Much of this site on the ribonuclease P protein component from Spirochaetales was positively charged: lysines and arginines surrounded a patch of nonpolar side chains on a helix and the neighbouring strands. A binder had to cover that patch while accommodating the long, flexible, charged groups around it.

Target sequence: MKKSLTKKEILRKQSDLKRIFASGKSFKCRGAKILFLPNFLIYNRFAVTLVRKYGNSVERNYSKRILREIYRTQKELISAPYDVVIVLYPGDYSFQDRYEQFNKLLRRANLV

Starting minibinder sequence: DKARTLKFIDLIGAILGDTEDFMQVYMYYPDVEDEEKKEEVFNIALNTVENGGSAKEFLAKFDKLIQ

Modelled complex:
Amino acid sequence: MKKSLTKKEILRKQSDLKRIFASGKSFKCRGAKILFLPNFLIYNRFAVTLVRKYGNSVERNYSKRILREIYRTQKELISAPYDVVIVLYPGDYSFQDRYEQFNKLLRRANLV
Amino acid sequence: DKARTLKFIDLIGAILGDTEDFMQVYMYYPDVEDEEKKEEVFNIALNTVENGGSAKEFLAKFDKLIQ
């Protein structure tokens, strides 16, 4: 059950990110961090970012791509309406590792 | 504290805009445990805004500091 990720569902505006970082809650697991904050929309919004000095451009783009794919396949299970930011830390993590990190963070945040 | 974090967000927003660099720099500030580094990062951002410095100049100083 694959769902597209529309442009309105992507967090990128500075003002939106400011609210999340200023007022949101966060949880960590090994390799990743979630920040989340209620929004006043009827859908969730998502961003993935990497810590500074994560790796080269190929590694960075790959990691962001797989996290976006993971989110896209899981987004209907996430409680609405939240803004969600996933922060990735470097490590030798497989696709399955990132999937498990993502789901662990969602459970800790009570978003699923 | 929270007020200082909000000020920092405004400073780096003015320098970096809606770039991926903004998110990376922003994520660093609240997680830093070294208060001296935290103050230094804040001052680099403040001085950049006050002196009309570029995003490139700011990032060069920031990257050197966090190495």
């Amino acid at each position: 059950m694959k769902k597209s990720l529309t442009k309105k569902e992507i967090l990128r505006k500075q003002s939106d990110l400011k609210r999340i970082f200023a007022s949101g809650k966060s949880f960590k697991c090994r390799g990743a961090k979630i920040l989340f904050l209620p929004n006043f929309l009827i859908y969730n919004r998502f961003a993935v970012t990497l810590v500074r000095k994560y790796g080269n451009s190929v590694e960075r783009n790959y990691s962001k791509r797989i996290l976006r794919e993971i989110y896209r396949t899981q987004k209907e299970l996430i409680s609405a309406p939240y803004d969600v930011v996933i922060v990735l830390y470097p490590g030798d993590y497989s696709f399955q590792d990132r999937y498990e990190q993502f789901n662990k963070l969602l459970r800790r945040a009570n978003l699923v | 504290d929270k007020a200082r974090t909000l000020k920092f967000i405004d400073l780096i927003g003015a320098i970096l805009g809606d770039t991926e660099d903004f998110m990376q720099v922003y994520m660093y500030y609240p997680d830093v445990e070294d208060e001296e580094k935290k103050e230094e990062v804040f001052n680099i951002a403040l001085n950049t805004v006050e002196n009309g410095g570029s995003a490139k100049e700011f990032l060069a100083k920031f990257d050197k500091l966090i190495q």

All structures and binding outcomes here were predicted by computation, not measured. Each mutant was made from the running best, initially the starting design, and compared with it. Changes always refer to binder residues.

## Mutant 1: D18L

D18L was predicted to be strongly deleterious. Asp18, in the loop before the binder's second helix, had hydrogen-bonded to the backbone of target Gln14. The mutant could not be placed with confidence, though a bulky nonpolar side chain may have suited this polar edge poorly.

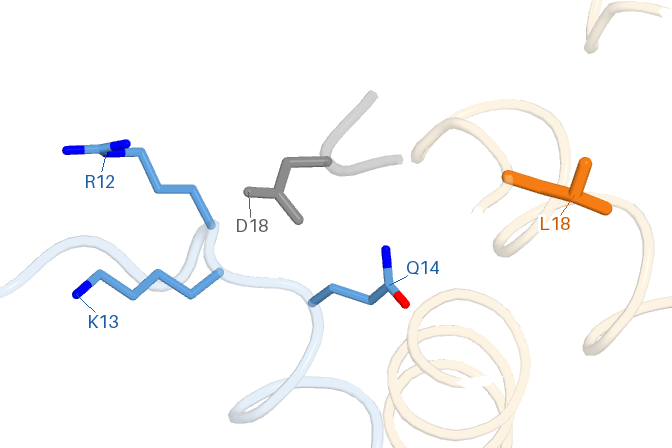
D18L overlaid on the earlier pose, with the old side chain gray, the new one orange, and target Arg12, Lys13 and Gln14 blue. Dashes in these pictures mark polar contacts in a single prediction; the text counts only contacts that most of the models share.

## Mutant 2: D18T

With D18T, predicted binding was essentially unchanged, and Asp18 stayed. Threonine made no persistent target contact, while binder Leu59 gained packing against target Arg52. The bond to target Gln14 thus seemed dispensable when the replacement was small and polar.

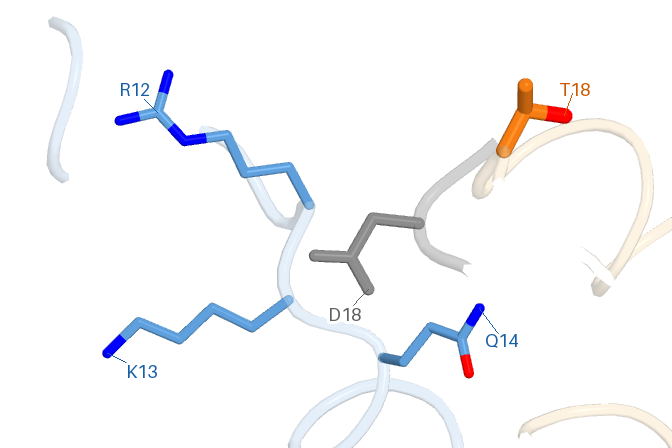
D18T beside target Arg12, Lys13 and Gln14.

## Mutant 3: D63W

D63W was predicted to diminish binding. Asp63, on the fourth helix, had formed a salt bridge with target Arg52 and rested against Lys53. No reliable pose emerged, but trading a carboxylate for a large neutral ring plausibly weakened the match to this basic loop.

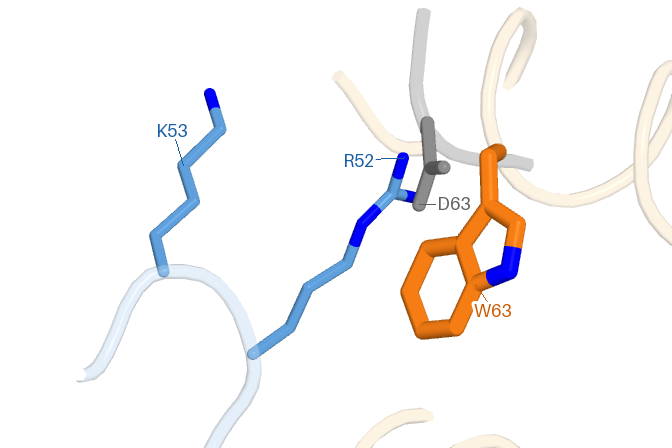
D63W with target Arg52 and Lys53.

## Mutant 4: D18P, Q24K, Y26G

Together, D18P, Q24K and Y26G were predicted to destabilize the complex, and its pose became uncertain. Besides the loop aspartate, they replaced two second-helix residues: Gln24, hydrogen-bonded to target Arg52, and Tyr26, lying against target Phe21. Proline restricts the backbone, lysine adds positive charge and glycine leaves nothing to pack, so any could have contributed.

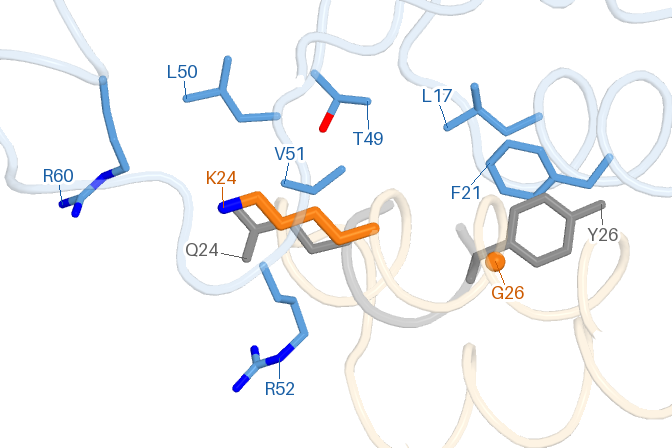
Q24K and Y26G near target Phe21, Leu50 and Arg52.

## Mutant 5: Y26V

Y26V was predicted to be beneficial and became the running best. Tyrosine had both packed against target Phe21 and hydrogen-bonded to its backbone; valine kept only the packing. Nonpolar contact apparently sufficed here, although the contacts did not explain why the smaller residue did better.

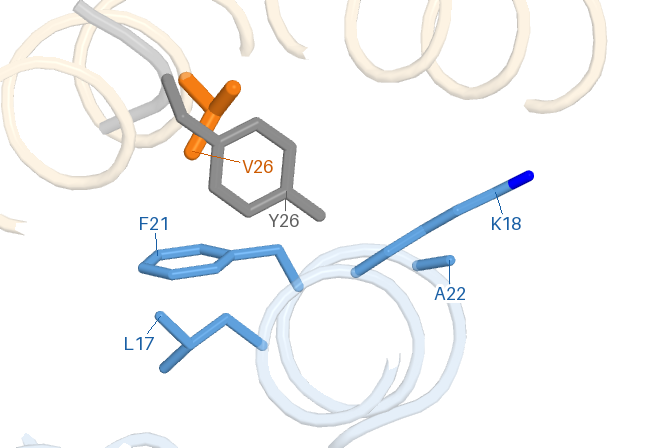
Y26V near target Leu17, Lys18, Phe21 and Ala22.

## Mutant 6: M27F

M27F was predicted to be neutral and was not kept. Met27, on the second helix, had touched target Phe21, Val51 and Val87. Phenylalanine gave up Val51 but reached Leu35, Thr49 and Val85 on the strands. The patch had room for a ring, yet wider coverage brought no evident advantage.

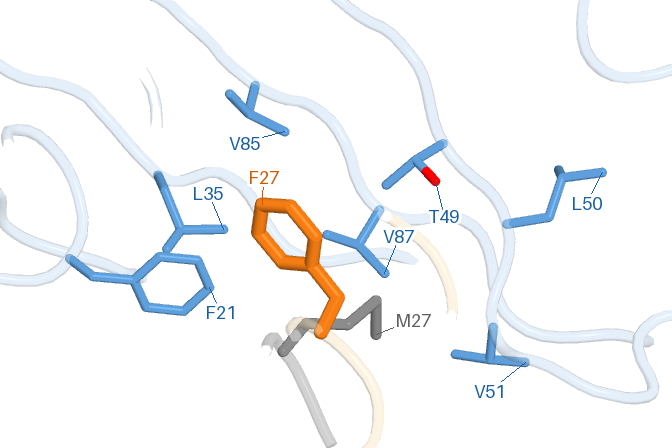
M27F among target Phe21, Leu35, Thr49, Val51, Val85 and Val87.

## Mutant 7: T19I, E20A, L59M

Predicted binding was sharply reduced by T19I, E20A and L59M, with no dependable pose. At the start of the second helix, Thr19 had hydrogen-bonded to the backbone of target Arg12, and Glu20 to target Thr49. Leu59, on the fourth helix, had leaned on target Arg52. Removing neighbouring polar groups was a plausible cause, but the changes were not separated.

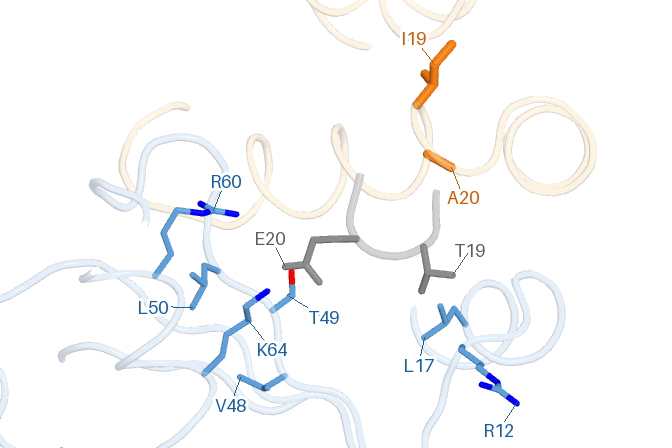
T19I and E20A overlaid on the earlier pose, near target Arg12, Thr49 and Lys64.

## Mutant 8: I9M, D21E, D31P

The mutant carrying I9M, D21E and D31P was inferior by the score. On the first helix, Met9 preserved isoleucine's packing against target Lys18, Phe21 and Ala22. On the second, Glu21 only grazed target Arg52, losing aspartate's salt bridge, and Pro31 gave up salt bridges to target Lys28 and Lys33 and a hydrogen bond to Tyr89. The lost charge pairing may have outweighed new packing between binder Asp18 and target Gln14.

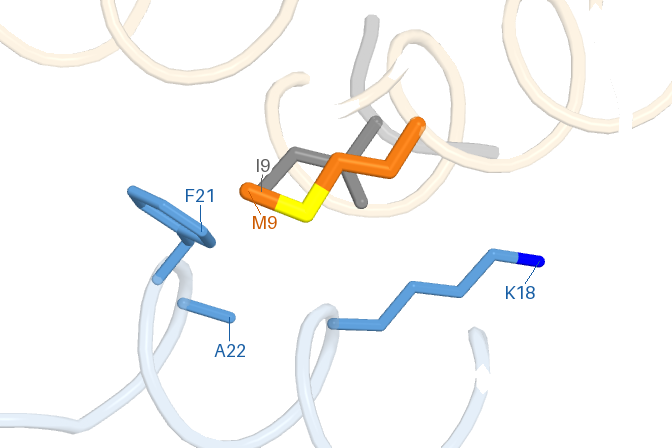
I9M against target Lys18, Phe21 and Ala22.

## Mutant 9: G13S

G13S was predicted to boost binding and was carried forward. Gly13, in the first helix, had only brushed target Gln14; serine lightly touched Lys18 as well. Such faint contacts explained little, but serine is less flexible than glycine and may have steadied the helix.

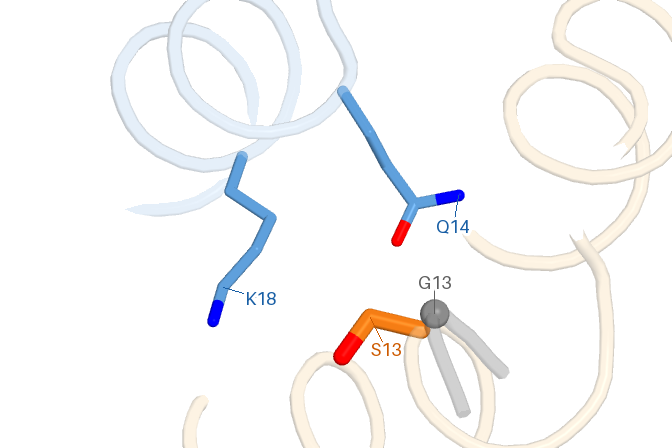
G13S beside target Gln14 and Lys18.

## Mutant 10: E20D

E20D left predicted binding about the same, so Glu20 remained. The shorter acid kept the salt bridge to target Lys64 but lost the hydrogen bond to Thr49. Elsewhere, binder Lys2 gained a hydrogen bond to target Ser23, while binder Phe22, Gln24 and Asp31 lost some contacts. Charge may have mattered more than reach at position 20.

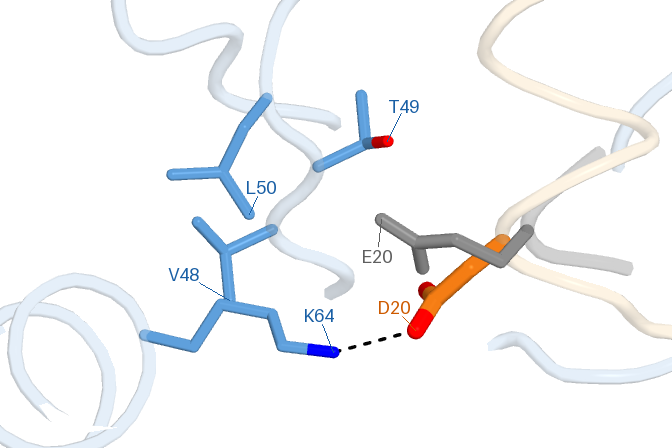
E20D near target Thr49 and Lys64.

## Mutant 11: Q24R

Q24R was predicted to destabilize the complex severely. Gln24 had hydrogen-bonded to the backbone of target Leu50 and to Arg52, against which it also packed. The mutant's placement was unreliable, but arginine probably could not reproduce the amide's fit, and it brought positive charge to a basic region.

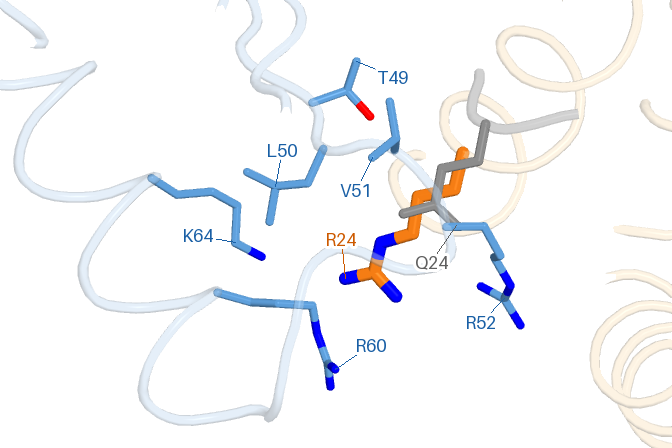
Q24R near target Leu50, Arg52 and Arg60.

## Mutant 12: D10M

D10M was predicted to diminish binding greatly. Asp10 had linked the first helix to target Lys18 through a salt bridge, which methionine cannot form. No convincing pose remained, suggesting that this charge pair helped position the binder.

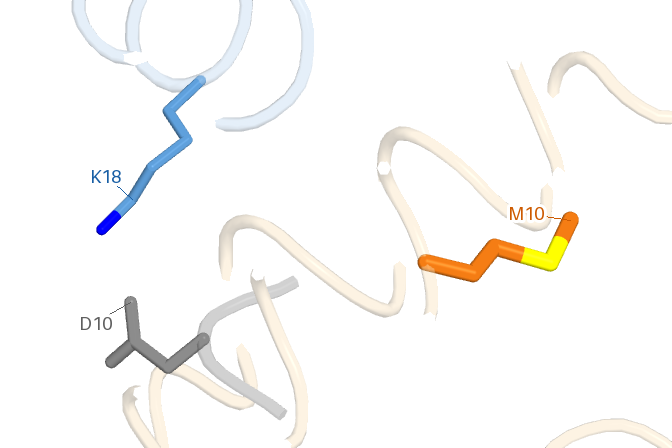
D10M overlaid on the earlier pose, beside target Lys18.

## Mutant 13: L16V

Predicted binding was improved by L16V, which joined the running best. Both leucine and valine at this loop position hydrogen-bonded to target Gln14 through the backbone, and binder Met27 gained packing against target Thr49. The benefit was perhaps indirect, with valine adjusting the loop and the helix that followed.

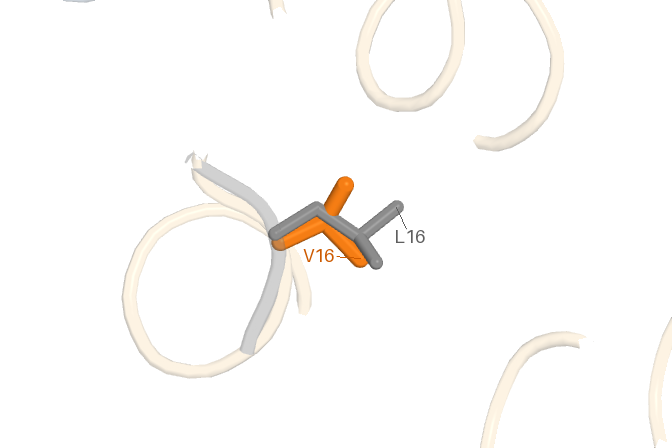
L16V, with no target residue close enough to be drawn.

## Mutant 14: M23S, V26L, L59W

The combination of M23S, V26L and L59W was predicted to be highly deleterious, and its binding mode was unresolved. Met23, on the second helix, had covered target Leu17, Phe21 and Thr49, a surface serine is too small to fill. However, the larger residues replacing Val26, against target Phe21, and Leu59, at the fringe of target Arg52, could also have been responsible.

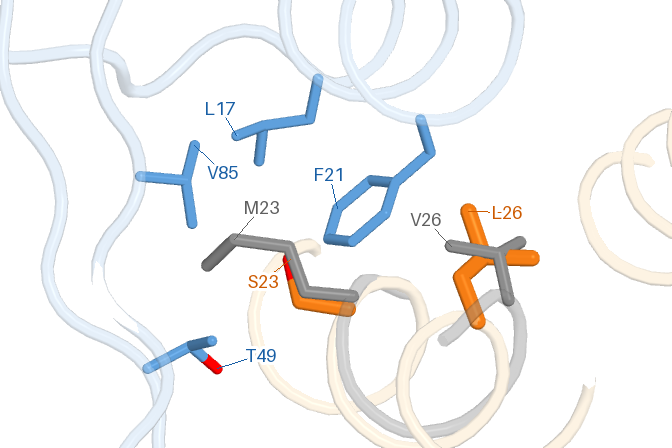
M23S and V26L near target Leu17, Phe21, Thr49 and Val85.

## Mutant 15: D21Q

With D21Q, predicted binding was reduced. The salt bridge from Asp21 to target Arg52 gave way to a glancing contact. Binder Glu20 switched from target Thr49 to Lys64, and binder Asp31 gained a hydrogen bond to target Tyr89. Since glutamate had also failed to hold the bridge, position 21 seemed to need aspartate's short length as well as its charge.

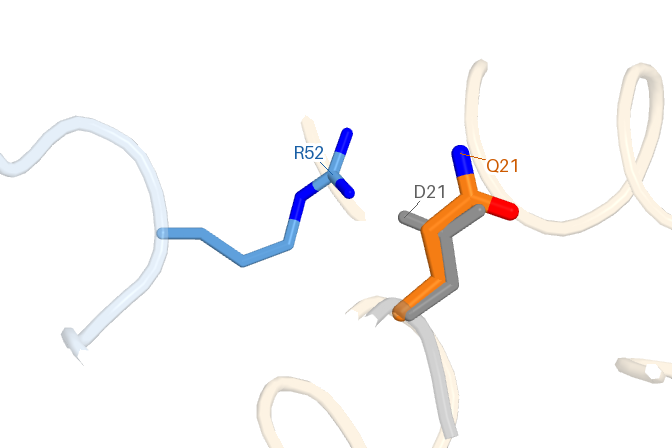
D21Q beside target Arg52.

## Mutant 16: K2Q, S13P, F22Y

K2Q, S13P and F22Y made a mutant that was far inferior by the score. In the first helix, Gln2 lost lysine's faint contact with target Ala22, and Pro13 merely skimmed target Gln14, whereas serine had packed against Lys18. In the second, Tyr22 retained phenylalanine's contacts with target Gln14, Leu17 and Lys18, and Glu20 gained a salt bridge to target Lys64. Proline may have distorted the helix, though its effect was not isolated.

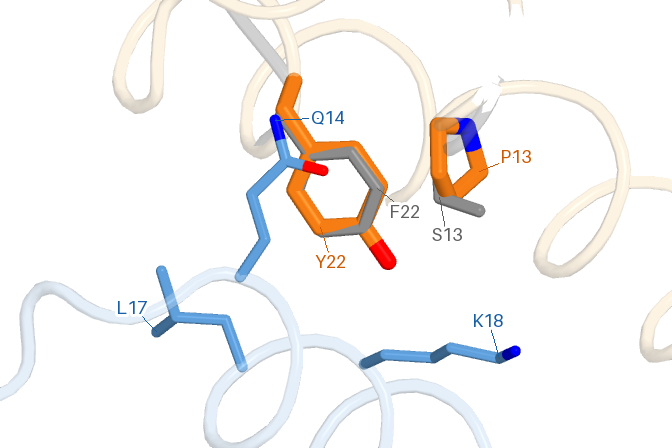
F22Y and S13P near target Gln14, Leu17 and Lys18.

## Mutant 17: K2I

K2I was predicted to be deleterious. Lys2 had only just reached target Ala22, isoleucine made no lasting contact, and binder Met27 lost its packing against target Thr49. These small differences offered no clear explanation.

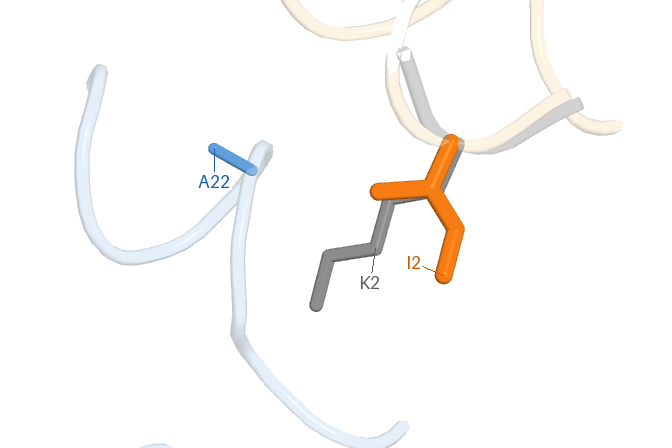
K2I near target Ala22.

## Mutant 18: Q24D

Q24D was predicted to diminish binding substantially. Aspartate formed salt bridges with target Arg52 and Arg60 but lost glutamine's hydrogen bond to the Leu50 backbone. Binder Glu20 traded target Thr49 for Lys64, and binder Ile9 and Phe22 lost some packing. With both charges faring badly at position 24, the neutral amide's ability to donate and accept hydrogen bonds appeared more valuable than ion pairing.

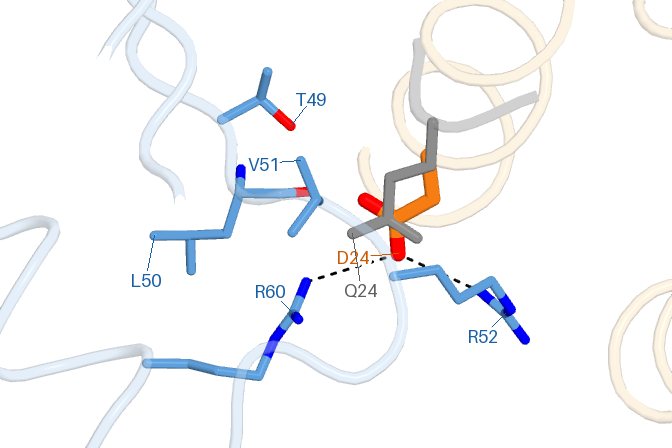
Q24D near target Leu50, Arg52 and Arg60.

## Mutant 19: V26Y, M27F, P30T

V26Y, M27F and P30T, all on the second helix, were together predicted to stabilize the complex and were kept. Tyr26 restored the hydrogen bond to the backbone of target Phe21. Phe27 exchanged target Val51 for Leu35 and Val85, and Thr30 lightly touched target Lys33, where proline had made no stable contact. Binder Phe22 gained target Phe21 and binder Asp31 gained Tyr89, while binder Ile9 lost Ala22.

Earlier, tyrosine had trailed valine and M27F alone had been neutral. The gain might therefore have come from removing a helical proline, from cooperation among the changes, or from the altered background.

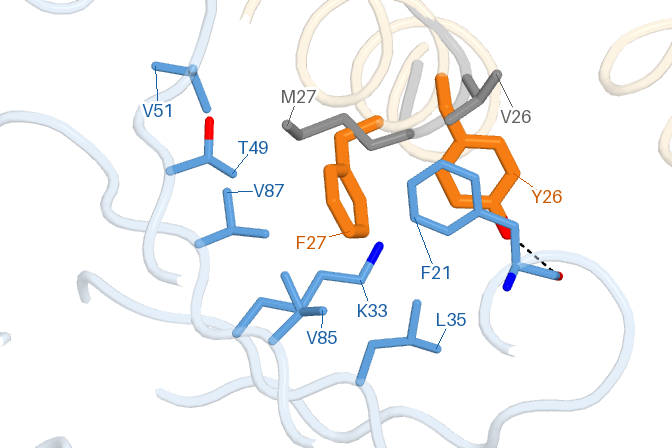
M27F and V26Y near target Phe21, Leu35, Thr49, Val85 and Val87.

## The final design

Mutant 19 was the best overall, with a confidently modelled interface and predicted binding far better than at the start. It differed from the starting design by G13S, L16V, M27F and P30T.

Final sequence: DKARTLKFIDLISAIVGDTEDFMQVYFYYTDVEDEEKKEEVFNIALNTVENGGSAKEFLAKFDKLIQ

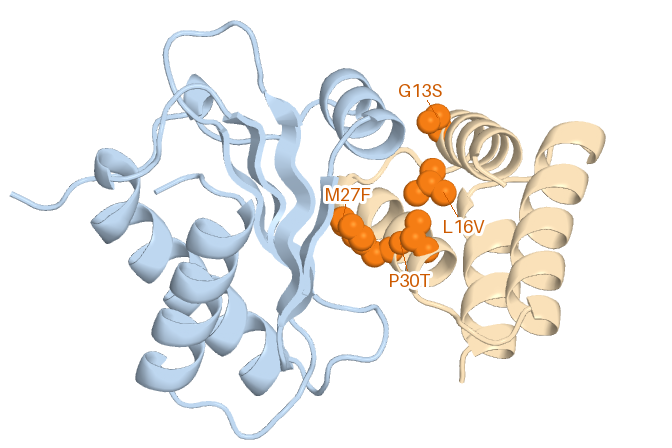
The final complex, with the target pale blue, the binder pale orange and side chains that differ from the start as orange spheres.

The predictions favored a nonpolar centre, with binder Ile9, Phe22, Met23, Tyr26 and Phe27 surrounding target Phe21 and extending onto Leu17 and the strands. Position 26 accepted valine or tyrosine, and position 27 methionine or phenylalanine, depending on context.

Around that centre, they favored acids on the binder matched to the target's bases: Asp10 for Lys18, Asp21 and Asp63 for Arg52, and, less directly tested, Glu20 or Asp20 for Lys64 and Asp31 for Lys28 and Lys33. Binder position 24 did best as a neutral glutamine spanning the target's Leu50 backbone and Arg52. Near target Gln14, the binder's Ser13 and Val16 were preferred, along with a small polar residue at 18.

The predictions disfavored neutral replacements for the aspartates at binder positions 10, 21 and 63, either charge at 24, leucine at 18 and isoleucine at 2. New prolines and a truncated Met23 also warranted caution, although they appeared only alongside other changes.